The antibody Fv studied here covers a lysine-rich surface of an ArsR family transcriptional regulator, where an exposed loop runs between two helices and beside a small sheet.

Target sequence: MHRKIPLDNQKLFEKIGELSNISKFRIIELTQNKEISITLLAKKANLAFNKCSNYCSELENLNLVMKEKKGKNVFVKSKVNLGKLSSVLNTLSTRL

Starting Fv: VH: QVQLVQSGAEVKKPGSSVKVSCKVSGGSISSNDINWVRQAPGQGLEWMGRIDPSNGDTNYAQKFQGRVTITADESTSTAYMELSSLRSEDTAVYYCARPDSVEPSEIWGQGTMVTVSS VL: DIQMTQSPSSLSASVGDRVTITCQASQDIGKYLNWYQHKPGKAPNLLISDADILGTGVPSRFSGSGSGTHFTFTISSLQPEDIATYYCQHYFGGLTWTFGQGTKLEIK

Structure prediction before any mutation:
């Protein structure tokens, strides 16, 4: 009997793969539990504005962040809980 | 302009509890974390914990785990920090704070003096 | 857990002096470090964000630098109103904060 990987787990692995990009991971870290404008986010992440904006769009397409336009600003907030992810990784390392 | 307005000073007896409020005005309470920091006389700044008001998620400093409860009420735009089993060393000024979403700055409440007298 | 150690614990300097305060992290924390000024009777004031970003409305005589485990905060020309206690603060992914023990700055 062959066991298939559930679709939700495949999408999870794809999202983890995207977080291997250091700049995208830094965007996730900087937007934990706060909204931040793309202009300020680019400054904190040490990215050109266009590069930061593109990375945020890529992350939004993978449902890893949300974007919201409020007036003249676009705000970004992470959907990834890094605390839970770290806990899962620690559990795996203990069992290996 | 977002402001954080805290409740007034309190005097408490050892063993009791205190609940300090932090009202957010000029913006949505659910946009960012609310952090709680205290300073006892002659001591440094000490982080107590945080809440994400949009979903109620919290993290507490280990020193306060089990004694502190941080909550938020979106309908009143108010966050609360409750500290139980008060001791004299809990005498301090308590602050709430949150990041600004646009500027490299933070918004702090005015502070609430809590005195625990034996 | 990450420990933040400031040096010196206290400092006396004259108006016009260059003042330097350092902060050492027990682990590599990238640039996730802030600097605060705290005066008695007032809320803490964010001066430097993310190691080297000047806070809004903060005078340009204040600056910060560093990454990893070693961070430096500088006042290029000390003013009388700069008497305060200064704190470094590490934040991890926005989830927890850790303050250094503080550096008390006085005028000679």
């Amino acid at each position: 009997m062959h066991r298939k990987i559930p679709l939700d787990n495949q999408k999870l692995f794809e999202k983890i793969g995207e977080l291997s990009n250091i700049s995208k991971f830094r965007i996730i870290e900087l937007t934990q539990n706060k909204e931040i404008s793309i202009t300020l986010l680019a400054k904190k992440a040490n990215l050109a504005f266009n590069k930061c904006s593109n990375y945020c769009s890529e992350l939004e397409n993978l449902n890893l962040v949300m974007k919201e336009k409020k007036g003249k600003n676009v705000f970004v907030k992470s959907k990834v809980n890094l605390g839970k992810l770290s806990s899962v990784l620690n559990t795996l390392s203990t069992r290996l | 302009q977002v402001q954080l307005v805290q409740s007034g000073a309190e005097v408490k007896k050892p063993g009791s509890s205190v609940k300090v409020s932090c009202k957010v005005s000029g913006g949505s309470i659910s946009s960012n974390d609310i952090n709680w920091v205290r300073q006892a006389p002659g001591q440094g700044l000490e982080w107590m914990g945080r809440i994400d008001p949009s979903n109620g998620d919290t993290n507490y400093a280990q020193k306060f785990q089990g004694r502190v409860t941080i909550t938020a009420d979106e309908s009143t735009s108010t966050a609360y920090m409750e500290l139980s089993s008060l001791r004299s060393e809990d005498t301090a000024v308590y602050y709430c704070a949150r990041p600004d979403s646009v500027e490299p700055s933070e918004i702090w409440g005015q502070g609430t003096m809590v005195t625990v007298s034996s | 857990d990450i420990q933040m150690t400031q040096s010196p614990s206290s400092l006396s300097a004259s108006v016009g002096d260059r003042v330097t305060i350092t902060c050492q992290a027990s682990q590599d924390i990238g640039k996730y470090l802030n600097w605060y000024q705290h005066k008695p009777g007032k809320a803490p004031n964010l001066l430097i964000s993310d190691a080297d970003i000047l806070g809004t409305g903060v005078p340009s005589r204040f600056s910060g630098s560093g990454s990893g485990t070693h961070f430096t905060f500088t006042i290029s020309s000390l003013q009388p109103e700069d008497i305060a206690t200064y704190y470094c603060q590490h934040y991890f992914g926005g989830l927890t904060w850790t303050f250094g023990q503080g550096t008390k700055l006085e005028i000679k």

Every structure here is a model, and every verdict on binding is computed from a modelled interface rather than measured. Binder residues are marked HC (heavy chain) or LC (light chain), and unmarked residues belong to the target. Numbering is sequential along each chain and follows no antibody scheme. Each variant is built on the template, the best design so far.

## Variant 1: HC 57

HC Asp57, which only grazes the target's Asn81, changes to Asn. The predicted grip stays about as it was, and the template is kept. The amide finds no steady partner, suggesting that the charge contributes little in this pose.

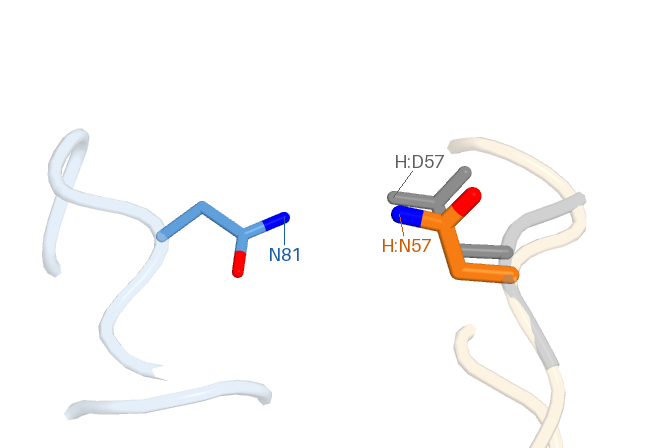
HC Asp57 to Asn near Asn81, with the old side chain gray, the new one orange and the target blue. Each close-up shows one of several predicted models, with close polar atoms joined by dashes; the text goes by what most predictions agree on, which may be fewer bonds.

## Variant 2: LC 53 and 93

LC Ile53 to Phe is paired with LC Gly93 to Leu. The isoleucine rests on Lys43 and Lys44, while the glycine brushes Glu29 and Gln32. Together they impair predicted binding and are dropped.

The ring adds Leu40 and the leucine reaches Leu82, but LC Tyr32 loses its packing against Leu30, as does LC Asp50 against Lys44. The added bulk may displace more useful contacts.

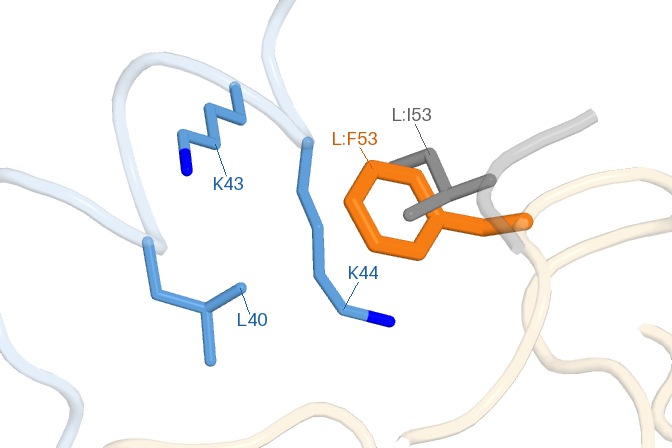
LC Ile53 to Phe, with Leu40, Lys43 and Lys44.

## Variant 3: HC 57

HC Asp57, at the edge of Asn81, lengthens to Glu. The computed outcome is a wash, so the template stands. The longer acid hydrogen-bonds to Asn81 and forms a salt bridge with Lys84, perhaps only repaying the cost of shedding water.

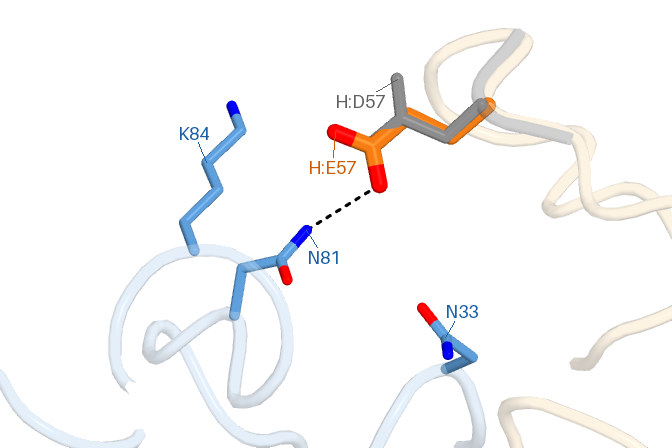
HC Asp57 to Glu, with Asn33, Asn81 and Lys84.

## Variant 4: HC 33 and LC 53

HC Asp33, which lies against Asn33 and bonds to it backbone to backbone, changes to Arg. LC Ile53, on Lys43 and Lys44, changes to Gln. Compared with the template, predicted binding is far worse, and the pair is discarded.

No reliable pose emerges. A long cation may fit poorly against this basic surface, though either substitution could be responsible.

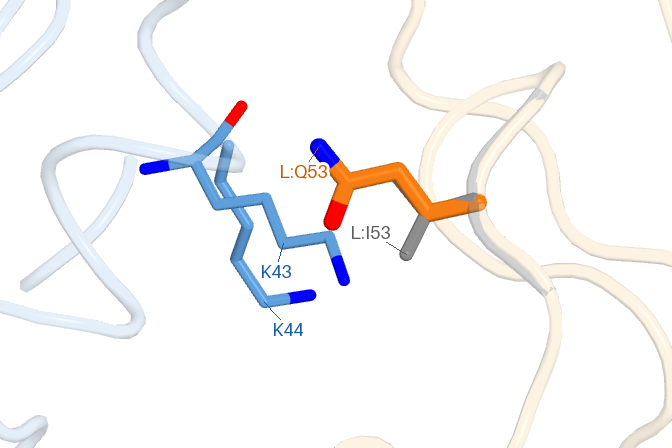
LC Ile53 to Gln, overlaid on the template's pose beside Lys43 and Lys44.

## Variant 5: HC 31, LC 50 and 53

The substitutions are HC Ser31 to Leu, LC Asp50 to Ala and LC Ile53 to Pro. The serine shares a backbone hydrogen bond with Glu35, the aspartate salt-bridges Lys44, and the isoleucine touches Lys43 and Lys44. With these in place, the binder is predicted to fall far short of the template, which stays.

Its placement is uncertain. Removing the acid and constraining the nearby backbone with proline could undo the site that holds Lys44.

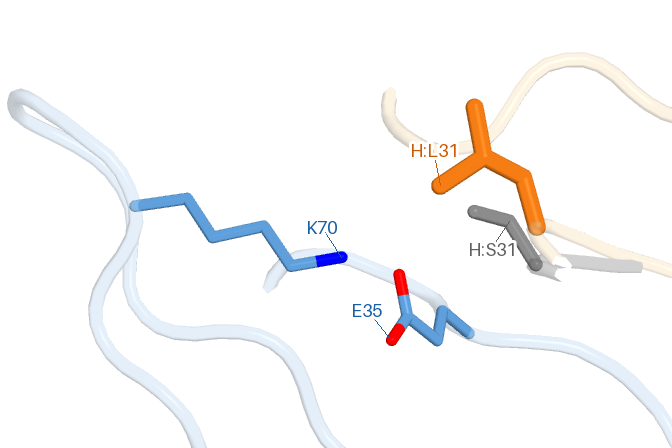
HC Ser31 to Leu, overlaid on the template's pose beside Glu35 and Lys70.

## Variant 6: LC 49 and 93

LC Ser49, a framework residue hydrogen-bonded to Lys44, changes to Ile. LC Gly93, lightly touching Glu29 and Gln32, changes to Asp. This variant is expected to be far looser and is set aside.

Without a dependable pose, a lost hydrogen bond and repulsion from Glu29 are only candidate explanations.

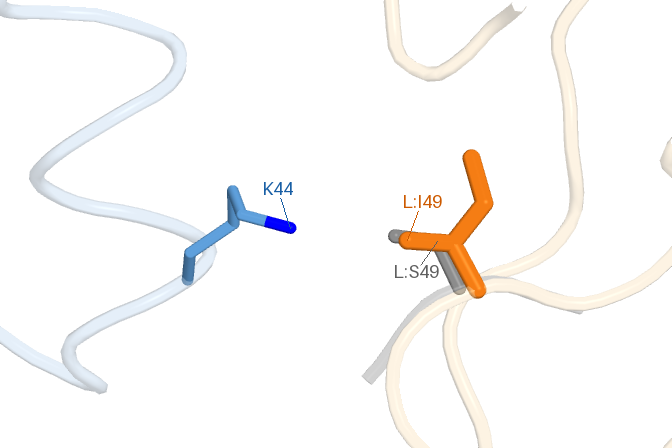
LC Ser49 to Ile, with Lys44.

## Variant 7: HC 54

HC Ser54, just within reach of Lys77, changes to Lys. The predicted grip tightens, and this variant becomes the template.

The lysine has no stable target contact, while HC Ser31 trades its backbone bond to Glu35 for packing. These contacts do not explain the gain.

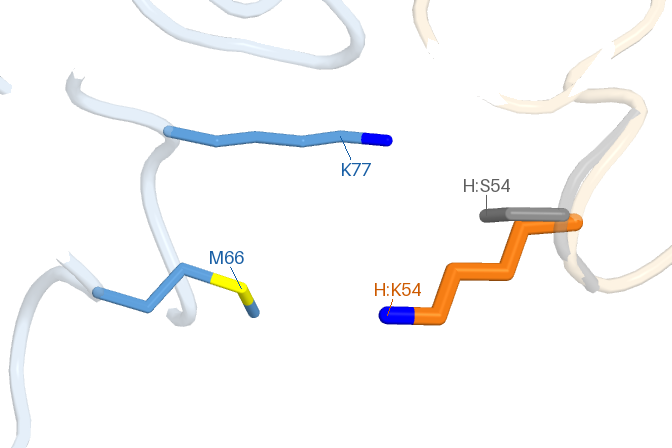
HC Ser54 to Lys, with Met66 and Lys77.

## Variant 8: HC 104 and LC 49

HC Pro104, resting on Leu40, changes to Leu, and LC Ser49, bonded to Lys44, changes to Ala. The pair greatly impairs modelled binding and is not kept.

The leucine touches Leu40 and Lys43, but alanine cannot make the hydrogen bond, and LC Asp50 and LC Ile53 stop packing against Lys44. That loosening, or the loss of proline's rigidity, may be the cause.

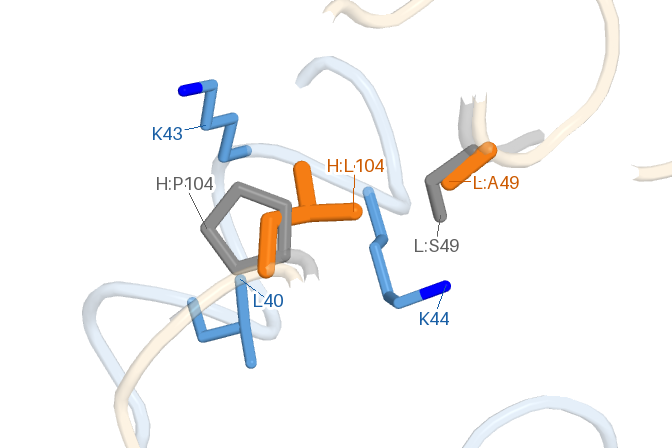
HC Pro104 to Leu and LC Ser49 to Ala, with Leu40, Lys43 and Lys44.

## Variant 9: LC 32 and 94

LC Tyr32 to Leu comes with LC Gly94 to Arg. The tyrosine hydrogen-bonds to Glu29 and lies across it and Leu30, while the glycine skims Gln32 and Asn33. The predicted outcome is a loss, leaving the template unchanged.

The leucine hardly reaches the helix, and the arginine finds no lasting partner. Although LC Leu95 gains contact with Asn33, that probably cannot replace the tyrosine's ring and hydroxyl.

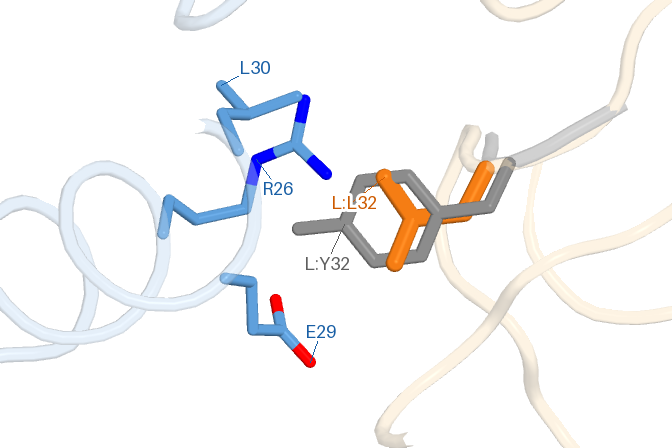
LC Tyr32 to Leu, with Arg26, Glu29 and Leu30.

## Variant 10: HC 102 and LC 49

HC Val102, against Phe75, changes to Asp, and LC Ser49, bonded to Lys44, changes to Glu. Predicted binding is better than the template's, and both substitutions carry forward.

The aspartate retains Phe75 and adds a hydrogen bond to Ser37, whereas the glutamate only brushes Lys34 and Lys44. Elsewhere, HC Asp57 engages Asn81 and Lys84 and the HC Asp100 backbone bonds to Lys34, though HC Pro104 leaves Leu40. The new bonds and added negative charge plausibly suit this basic surface, but neither substitution is tested alone.

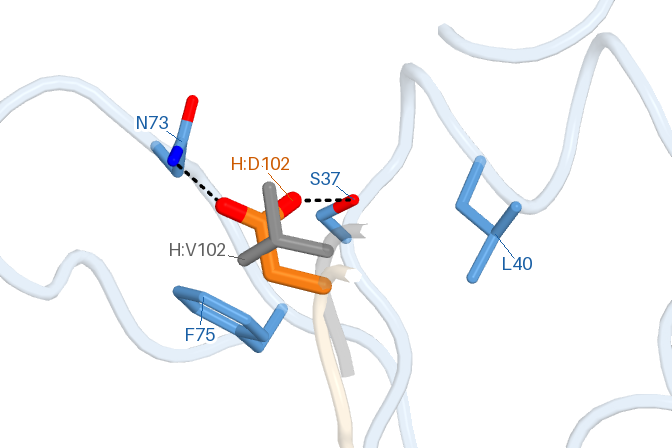
HC Val102 to Asp, with Ser37, Leu40, Asn73 and Phe75.

## Variant 11: HC 57 and 103, LC 53

HC Asp57, now paired with Asn81 and Lys84, changes to Leu. HC Glu103 to Tyr and LC Ile53 to His replace residues that graze Lys34 and Lys44, respectively. The modelled binder underperforms the template by a wide margin and is dropped.

Leucine forfeits both polar interactions, and neither new ring gains a firm contact. The acid at HC 57 may matter more now that it has partners.

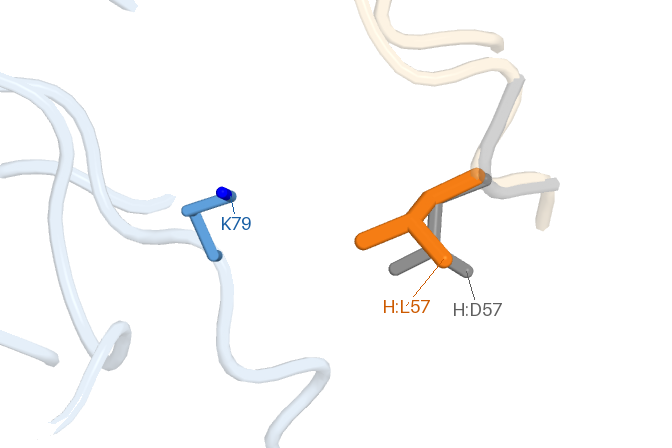
HC Asp57 to Leu near Lys79, with the template overlaid on the variant's pose.

## Variant 12: HC 32 and 99

HC Asn32 changes to Arg and HC Pro99 to Glu. Both original residues press against Lys34, and the asparagine also bonds to the Glu35 backbone. Binding is expected to be much looser, so the template remains.

The complex cannot be modelled with confidence. Two long, charged side chains may disrupt the close fit around the target loop.

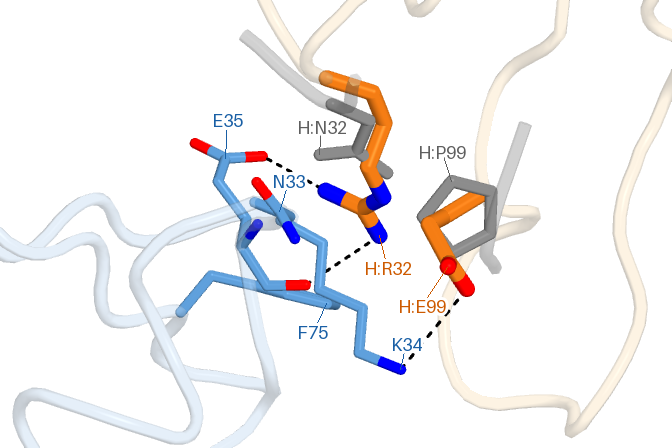
HC Asn32 to Arg and HC Pro99 to Glu, with Asn33, Lys34, Glu35 and Phe75.

## Variant 13: HC 30 and 101

HC Ser30, which has no steady partner, changes to Phe. HC Ser101, which bonds to the Glu35 backbone and nestles against Glu35 and Phe75, changes to Val. The predicted grip loosens sharply, and neither is kept.

The phenylalanine stays unengaged. Valine keeps only Phe75, and HC Asp100 loses its bond to Lys34, suggesting that the serine hydroxyl helps seat this loop.

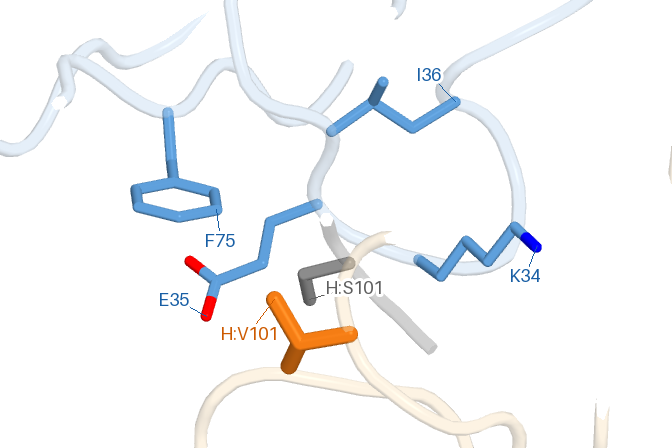
HC Ser101 to Val, with Lys34, Glu35, Ile36 and Phe75.

## Variant 14: HC 100 and LC 32

HC Asp100, whose backbone bonds to Lys34, changes to Pro. LC Tyr32, packed and hydrogen-bonded against Glu29, changes to Gly. The combination severely impairs predicted binding and is rejected.

Proline merely skims Lys34, and glycine makes no steady contact. Losing an anchor on each chain probably accounts for the drop.

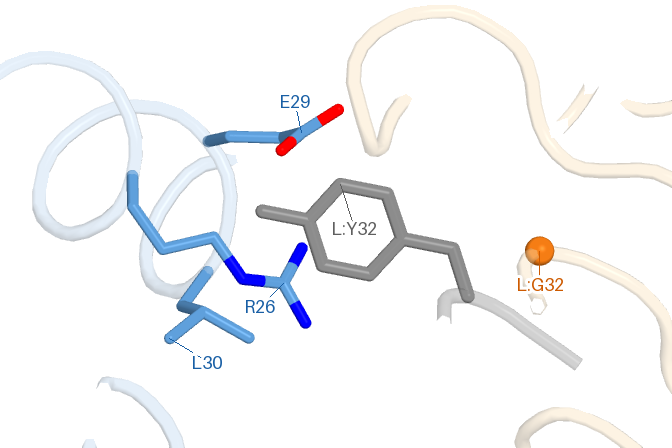
LC Tyr32 to Gly, with Arg26, Glu29 and Leu30.

## Variant 15: LC 91

LC Tyr91, with no consistent target contact, changes to Trp. The computed outcome is about even, and the template keeps tyrosine.

The larger ring reaches Glu29 and Leu30, and LC Ile53 regains Lys44, but HC Asp57 loses its salt bridge to Lys84. These changes may cancel.

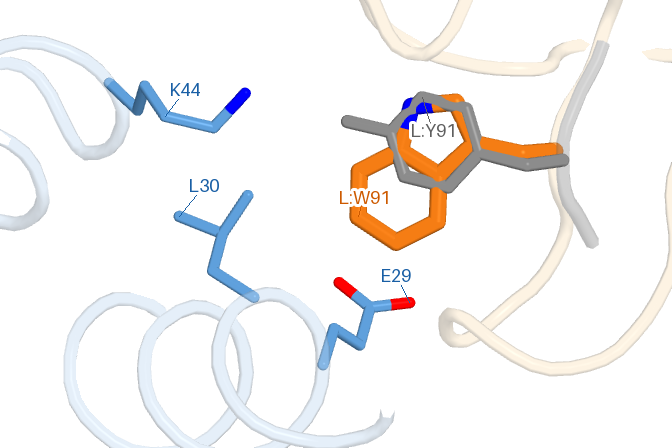
LC Tyr91 to Trp, with Glu29, Leu30 and Lys44.

## Variant 16: HC 31 and 101, LC 95

HC Ser31, grazing Asn33, Glu35 and Lys77, changes to Leu. HC Ser101, bonded to the Glu35 backbone beside Phe75, changes to Glu, and LC Leu95, on Gln32 and Asn81, changes to Ile. Predicted binding is far worse, so the template stands.

The leucine gains contacts, including Met66, and the isoleucine keeps the same partners. The glutamate salt-bridges Lys70 but lacks serine's backbone bond and sits close to the like-charged Glu35, which probably outweighs those gains.

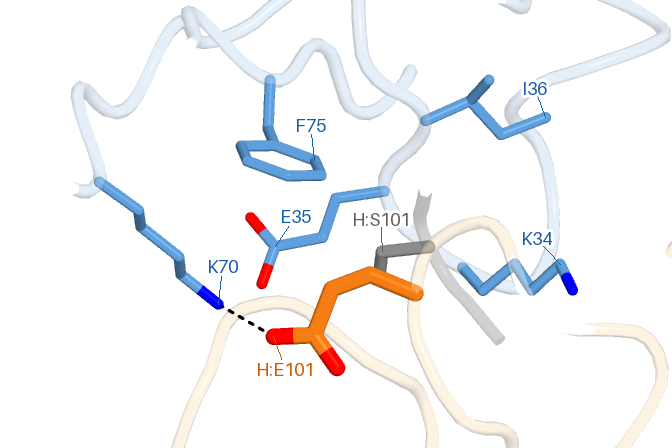
HC Ser101 to Glu, with Lys34, Glu35, Ile36, Lys70 and Phe75.

## Variant 17: HC 52, LC 93 and 94

HC Asp52, salt-bridged to Lys77, changes to Trp. LC Gly93 to Leu and LC Gly94 to Asn replace residues in only light contact around Glu29 and Gln32. With all three in place, the binder is predicted to outbind the template and replaces it.

Tryptophan spreads over Met66, Lys77 and Lys79, and HC Lys54 now meets Met66. The leucine reaches Leu82, while the asparagine rests on Asn33 and bonds to the Glu29 backbone. Together these seem to outweigh the lost salt bridges to Lys77 and, from LC Asp50, to Lys44. LC Leu93 also appears in the unsuccessful variant 2, so the credit stays with the combination.

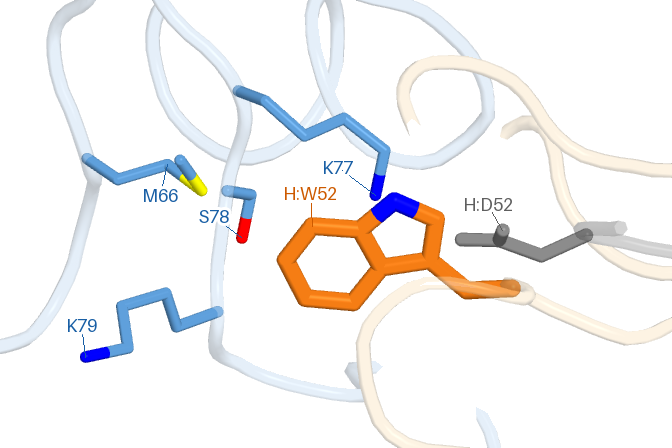
HC Asp52 to Trp, with Met66, Lys77, Ser78 and Lys79.

## What the predictions favor

Variant 17 is the overall best, with far better predicted binding than the start. It carries HC Asp52 to Trp, HC Ser54 to Lys, HC Val102 to Asp, LC Ser49 to Glu, LC Gly93 to Leu and LC Gly94 to Asn.

Final Fv: VH: QVQLVQSGAEVKKPGSSVKVSCKVSGGSISSNDINWVRQAPGQGLEWMGRIWPKNGDTNYAQKFQGRVTITADESTSTAYMELSSLRSEDTAVYYCARPDSDEPSEIWGQGTMVTVSS VL: DIQMTQSPSSLSASVGDRVTITCQASQDIGKYLNWYQHKPGKAPNLLIEDADILGTGVPSRFSGSGSGTHFTFTISSLQPEDIATYYCQHYFLNLTWTFGQGTKLEIK

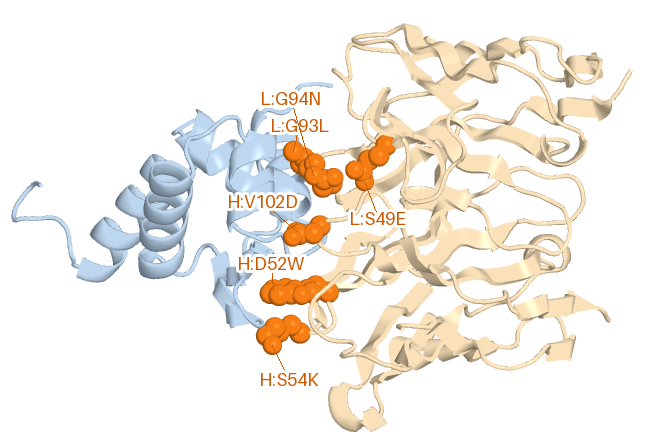
The final complex, with the target pale blue, the binder pale orange and the substituted side chains as orange spheres.

The predictions favor compact residues along the target loop from Asn33 to Ser37. HC Asn32, HC Asp33, HC Ser101 and HC Asp102 hydrogen-bond to its backbone, while HC Pro99 and the HC Asp100 backbone hold Lys34.

Around that core, they favor a broad aromatic at HC 52 over Met66 and the neighboring lysines, together with a hydrophobe at LC 93 for Leu82 and an amide at LC 94. They also support keeping an acid at HC 57 once it engages Asn81 and Lys84, and tyrosine at LC 32, which ends up bonded to Arg26.

Variants that put long, charged side chains into the core, remove the HC Ser101 hydroxyl, shrink LC Tyr32 or introduce proline all fare worse in the models, although each carries several substitutions. Extra contacts alone do not assure a predicted gain, so each is best weighed against the interactions it displaces.